The binder covers a patch of the transcriptional regulatory protein DegU where a largely nonpolar helical surface meets loops rich in charged and polar side chains. It is a 63-residue minibinder that approaches this patch with two helices.

Target sequence: MGPINVAVVDDQPLVASAFEMLLADEPDFRVLTGGRTGRDAVRLCREQPVDVLLLDIRMPEMDGVAATREIVRAGPRPRVIVLTTFNVDSYVVEAVSAGAAGFLLKDCEPHELPAAIRAVHAGGAVISPTATTHLFDAYRRGGATPDQPPAGAHRTLSGLSPRELDVLGLIAIGHTNSEVAERLCIAETTVKTHVRNLLTKLGCRDRVALVVLAHAAGLVR

Starting binder sequence: GLSPRERRLLRHKAEKAWLVMELLRLLLEADENPEVEGAEEKKRMLEERLVRIGEKYAALAAQ

In silico complex, binder last:
Amino acid sequence: MGPINVAVVDDQPLVASAFEMLLADEPDFRVLTGGRTGRDAVRLCREQPVDVLLLDIRMPEMDGVAATREIVRAGPRPRVIVLTTFNVDSYVVEAVSAGAAGFLLKDCEPHELPAAIRAVHAGGAVISPTATTHLFDAYRRGGATPDQPPAGAHRTLSGLSPRELDVLGLIAIGHTNSEVAERLCIAETTVKTHVRNLLTKLGCRDRVALVVLAHAAGLVR
Amino acid sequence: GLSPRERRLLRHKAEKAWLVMELLRLLLEADENPEVEGAEEKKRMLEERLVRIGEKYAALAAQ
């Protein structure tokens, strides 16, 4: 298995260096040259084989939301994890709309960052507990997100099969497709089919939206 | 399981990760209050500390 190619983009050199130092200790990661701006993020993703991009949300010239949107529109790789500070819930909601695969606070626990990179690389979606709270609050208030779930989302859950509910519940607590497959004793390709069906039935754009909706519907306690 | 050397290296990795994340928390606090007296000097001290952490743990890993 080849290494996971990871890059960090943050307009503060000390922050970028700290994250790069943490990631360099992981034997399955290869830390690529990063950048300081959203334009750097777009450029380096085009020029290097980035698998997972850690991206600061507030940067000069082009912010992390705009950069995420461009990167995601250009293709399925890299997967983008947005790094944010506490209480920046509008950026998290906007980044969901832009197609980010994960969200972490910059002051998360040391083990959370490598774990999130591995999960996102394997096809999972990761949201720190604090970011989940902010997304849930925004969703409950009627949301300012561009890609809001359809009205009556909890009624849509009643239309899910028992297996689809099982898959949604495991996704909502951060399991990758491989982990869901293992837990439910089914093929990973079958999990992928369930995820696709969940996205369609629930009107969700991506895996992160499924997590938000499951939390809002009370599936996750 | 792990050899004594492997356990020591894992302990040092965990220590380094905790120290680096503590520095990040302090940096984020400084960025939230940029107008506070001494904020730039504190940021400079945090930069120096990060360099020293990197050097310390690189040296320990080379043993």

The helical part of the target site includes L14, V15, S17, A18, F19, M21, L22, D25 and P110, while loops supply Q12, E26, T85 and the stretch from K106 to E109. All structures and outcomes here are computed predictions, with no binding measurements behind them. Each variant is compared with the template, meaning the best design so far, which at first is the starting binder.

## Position 24, proline

Q: What is the expected effect of L24->P on binding?

A: It is expected to diminish binding greatly. In the template, L24 sits on the binder's first helix and rests against target V15, A18 and F19. The variant has no reliably predicted position on the target, so its contacts are unknown. Proline lacks the backbone NH that a helix uses for hydrogen bonding, and it probably distorts the helix just where it meets the target. The template is unchanged.

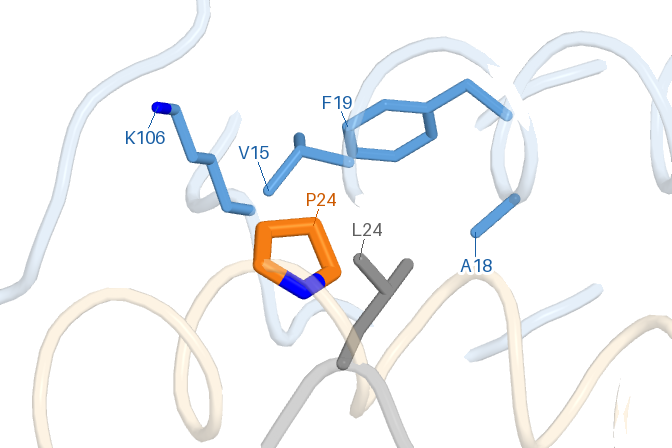
L24->P is laid onto the template's pose, with the old side chain in gray, the new one in orange, and target V15, A18, F19 and K106 in blue. Only one of the repeated predictions is pictured each time, with dashes for its possible hydrogen bonds; the discussion ignores those that don't recur across predictions.

## Position 47, arginine

Q: Is E47->R likely to improve, impair or maintain binding?

A: It likely maintains binding. E47, on the binder's second helix, lies against target L14, which the arginine only grazes. Elsewhere, binder R25 loses its contact with target D107. Since reversing the charge makes so little difference, position 47 seems to contribute little through charge. The template keeps E47.

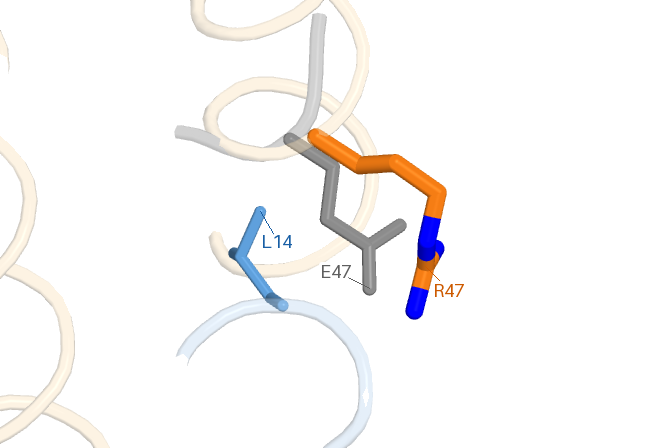
E47->R is shown beside target L14.

## Position 24, aspartate

Q: How does the L24->D variant fare against the target compared with the template?

A: It fares far worse in the prediction. Leucine meets the nonpolar side chains of target V15, A18 and F19, whereas the aspartate variant cannot be placed with any certainty. A likely reason is that burying a carboxylate here strips it of water and offers little in return. Aspartate is also a poor helix former. L24 stays.

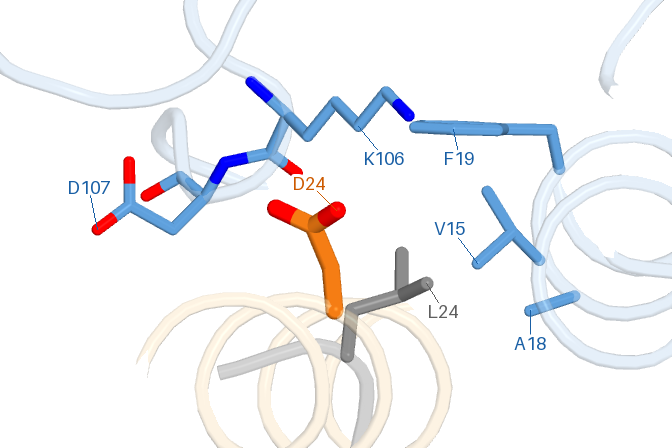
L24->D is overlaid on the template's pose, near target V15, A18, F19, K106 and D107.

## Position 24, histidine

Q: If L24->H were made, would binding suffer?

A: Yes, predicted binding would suffer badly. No dependable arrangement emerges to show what replaces leucine's contacts with target V15, A18 and F19. Histidine is mostly uncharged, but its ring is polar and rigid, and it presumably fits this greasy spot poorly in both chemistry and shape. The mutation is dropped.

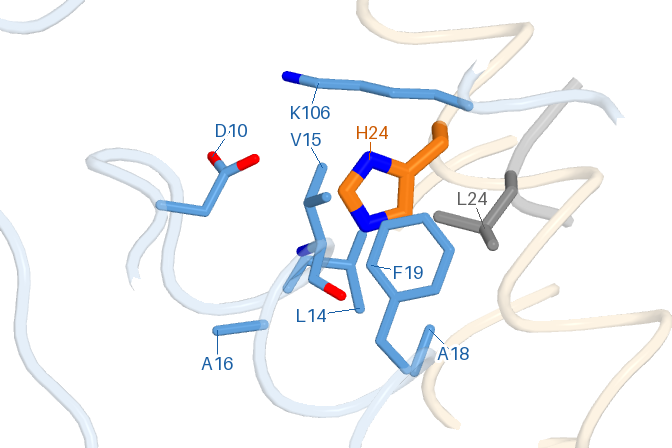
L24->H is superimposed on the template's pose, among target residues including L14, V15, A18 and F19.

## Position 20, histidine

Q: Does V20->H favor or disfavor binding?

A: It strongly disfavors modelled binding. Binder V20, one helical turn from position 24, nestles against target A18 and L22. With histidine, the binder's placement becomes uncertain. The space between the two chains may suit a compact hydrocarbon and leave too little room for a larger, polar ring. The template keeps V20.

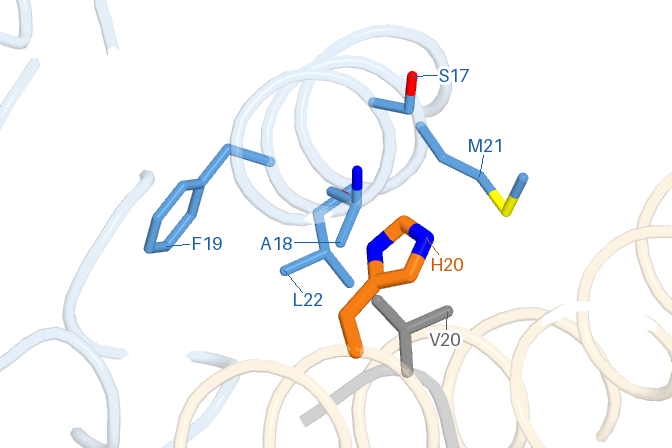
V20->H is laid onto the template's pose, facing target S17, A18, F19, M21 and L22.

## Position 50, valine

Q: What effect should L50->V be expected to have?

A: It is expected to diminish binding. L50 reaches from the binder's second helix to target S17, A18 and M21, and the variant yields no trustworthy complex for comparison. Valine is still nonpolar, but it is shorter and branches next to the backbone, so it may fall short of the target or sit less comfortably in the helix. L50 is retained.

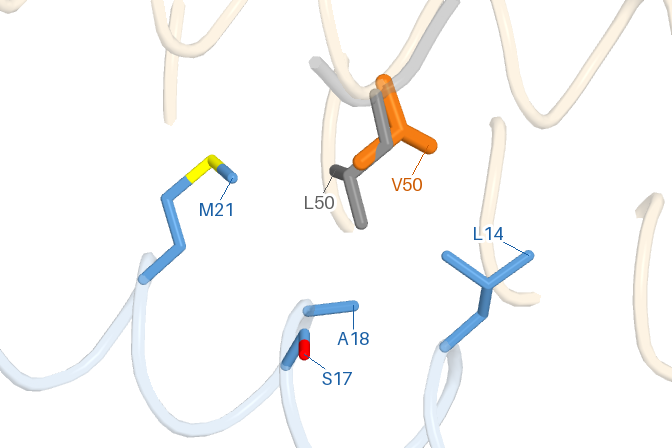
L50->V is shown with target L14, S17, A18 and M21.

## Position 16, methionine

Q: Would you estimate that K16->M improves, impairs or maintains binding?

A: It likely impairs binding severely. K16, on the binder's first helix, lies along target M21 and D25 and forms a salt bridge with the latter. The variant has no convincing predicted fit. Methionine offers a similarly long, flexible chain without the positive charge, which points to the lost salt bridge as the probable cause. K16 stays.

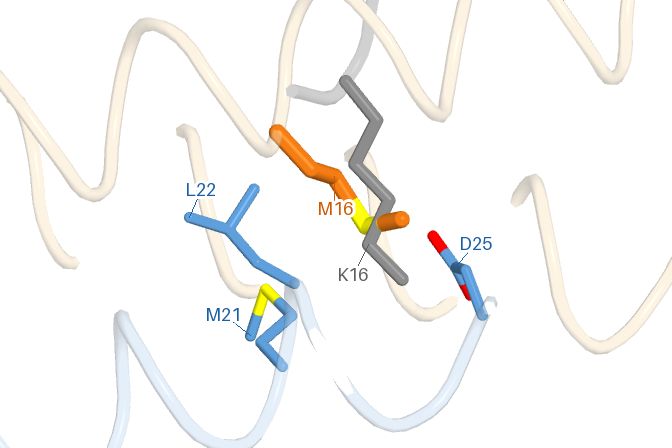
K16->M is overlaid on the template's pose, next to target M21, L22 and D25.

## Position 25, glutamate

Q: How does R25->E compare with the template?

A: It is predicted to fare far worse. R25, also on the first helix, leans against target D107, and with glutamate there the binding geometry is left unresolved. The mutation would bring a negative charge toward a target loop that already carries D107 and E109, so repulsion is a plausible explanation. The E47->R variant loses the R25 contact at no evident cost, which suggests that the new charge matters more than the missing contact. The template keeps R25.

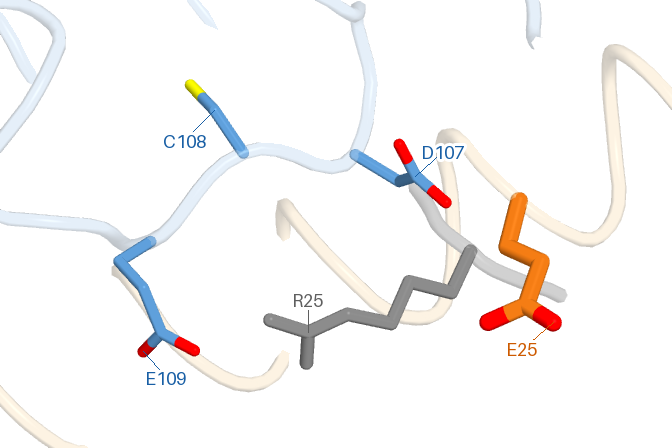
R25->E is superimposed on the template's pose, beside target D107, C108 and E109.

## Position 50, histidine

Q: Would binding suffer with L50->H?

A: No, it is predicted to hold steady. Histidine preserves leucine's contacts with target S17, A18 and M21, reaches L14 as well, and forms a hydrogen bond to S17. Meanwhile, binder V20 picks up target M21, and binder V20 and M21 both lose target L22. These gains and losses may cancel. Taken with the valine result, this suggests that reach matters more than a purely nonpolar side chain at position 50. The template keeps leucine.

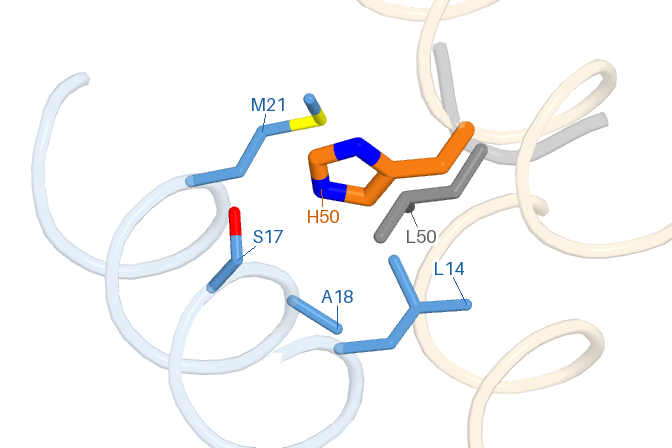
L50->H is shown against target L14, S17, A18 and M21.

## Position 18, glutamate

Q: Is W18->E favorable or unfavorable for binding?

A: It strongly favors predicted binding. W18, on the first helix, lies against target E109 and P110. Glutamate still touches P110 but puts its negative charge near that of E109, which would ordinarily be a penalty, so the contacts do not explain the gain. Removing a bulky ring might let the helix settle better, though that is conjecture. This variant becomes the template.

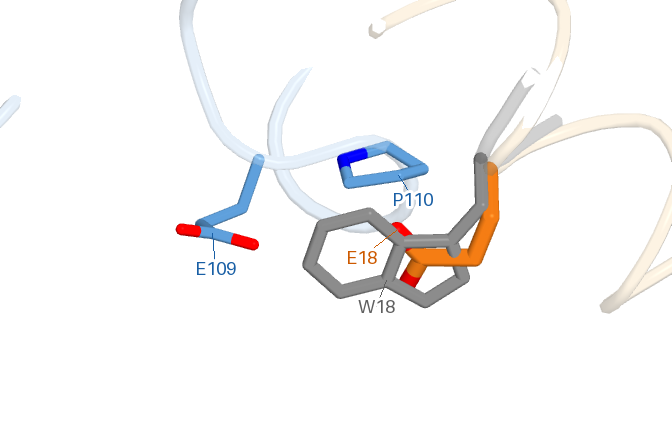
W18->E is shown beside target E109 and P110.

## Position 27, tyrosine

Q: With E18 in place, what is the expected effect of L27->Y?

A: It is expected to enhance binding. In the current template, L27 on the first helix contacts only target L14, while tyrosine spreads across Q12, L14 and V15. Elsewhere, binder M21 gains a contact with target F19, and binder E18 loses its contact with target P110. The broad aromatic ring probably helps by covering more of this end of the patch. Y27 joins E18 in the template.

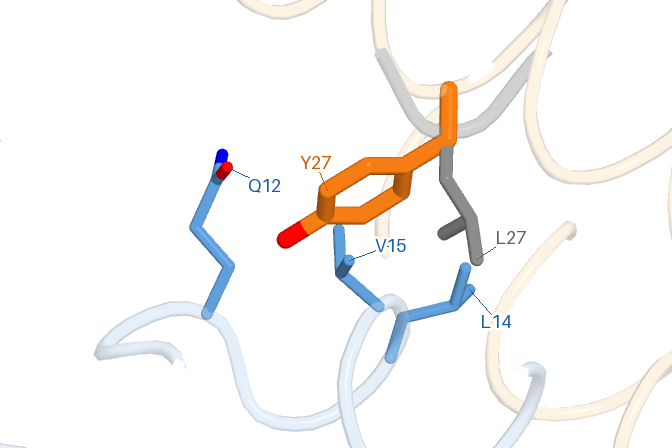
L27->Y is shown with target Q12, L14 and V15.

## Position 28, asparagine

Q: Does L28->N seem likely to improve, impair or maintain binding?

A: It likely impairs binding. L28, on the first helix, rests on target K106, whereas asparagine merely brushes K106 and D107. Binder E32 gains a hydrogen bond to target T85, and binder M21 loses target F19. Lysine has a long hydrocarbon stem beneath its charge, and leucine probably covers that stem better than a short polar amide can. L28 stays.

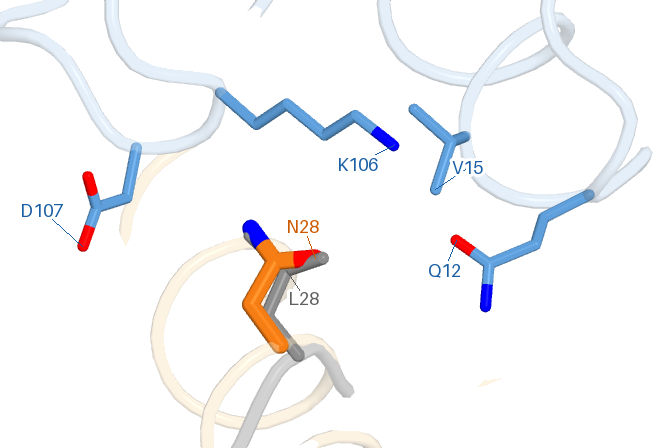
L28->N is shown near target Q12, V15, K106 and D107.

## Position 27, phenylalanine

Q: How does the Y27->F variant fare relative to the template?

A: It fares about equally in the model. Phenylalanine meets target Q12, L14 and V15 just as tyrosine does, although binder M21 loses its contact with target F19. The two side chains differ only by a hydroxyl group, so the ring appears to account for the advantage over leucine. The template keeps Y27.

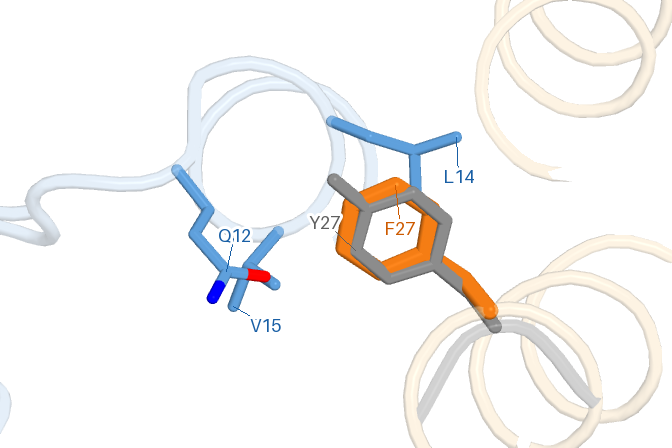
Y27->F is shown against target Q12, L14 and V15.

## Position 29, aspartate

Q: If E29->D were made, would binding be harmed?

A: No, computed binding would stay about level. Neither glutamate nor aspartate makes a lasting contact with the target from this first-helix position. Shortening the side chain while keeping its charge presumably leaves the interface undisturbed. E29 is retained.

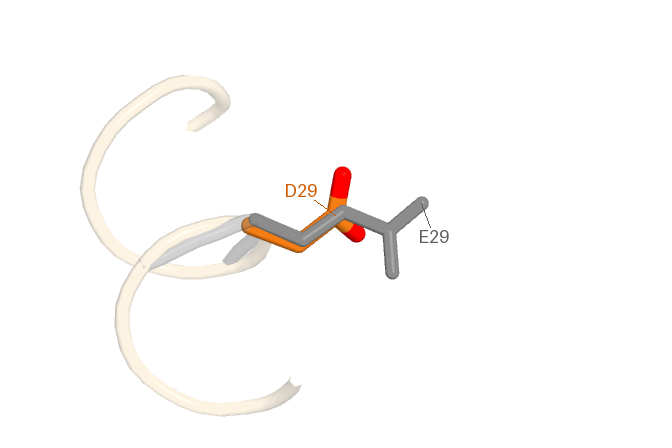
E29->D is shown with no target residue close enough to be drawn.

## Position 24, valine

Q: Does L24->V work for or against binding?

A: It favors binding in the prediction. In the current template, L24 contacts target V15 and F19. Valine contacts target L14 instead, and binder Y27 loses target V15. These contacts alone do not explain the gain. Unlike aspartate and histidine, valine keeps the position nonpolar, and unlike proline it preserves backbone hydrogen bonding, while its smaller size may let the helix sit more snugly. This variant becomes the template.

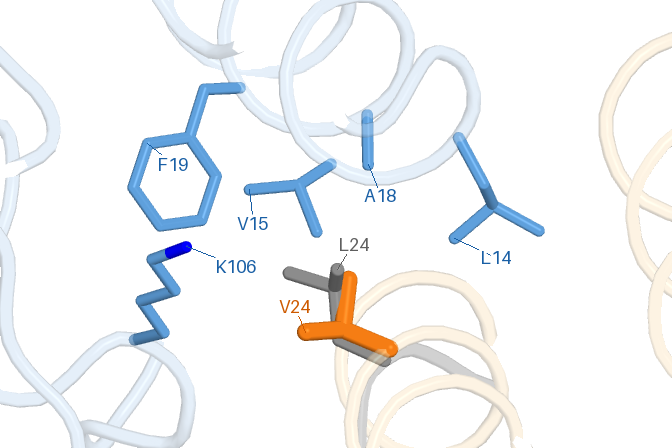
L24->V is shown with target L14, V15, A18, F19 and K106.

## The best design

The best design of the series carries W18->E/L24->V/L27->Y. Its predicted binding is far better than that of the starting binder, and its interface is modelled with confidence.

Final binder sequence: GLSPRERRLLRHKAEKAELVMELVRLYLEADENPEVEGAEEKKRMLEERLVRIGEKYAALAAQ

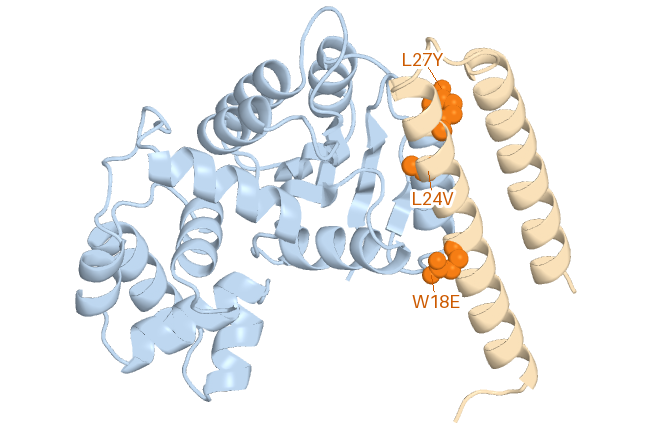
The whole final complex is shown with the target in pale blue, the binder in pale orange, and the side chains of W18->E/L24->V/L27->Y as orange spheres.

## What this target wants from a binder

The predictions favor an unbroken first helix with compact nonpolar side chains at its center: binder V20 against target A18 and L22, and V24 against target L14. Further along, they favor an aromatic ring at binder position 27, over target Q12 and L14, and leucine over asparagine at 28, against target K106. On the second helix, position 50 appears to need enough reach for target S17, A18 and M21, which either leucine or histidine supplies.

Along the acidic rim, they favor binder K16 opposite target D25 and binder R25 opposite target D107. Charge matching is not a complete guide, however, since glutamate is strongly preferred to tryptophan at position 18 despite the nearby target E109.

Other modelled contacts are untested by mutation. Binder M21 spans target F19, L22, D107, C108 and P110, and binder A17 also touches P110. Binder K13 forms a salt bridge with target E26, and binder D31 a hydrogen bond with target Q12.

Binder positions 29 and 47 each tolerate the one mutation tried. The predictions argue against proline, aspartate or histidine at 24, histidine at 20, valine at 50, a short polar side chain at 28, an acid at 25, and loss of the positive charge at 16.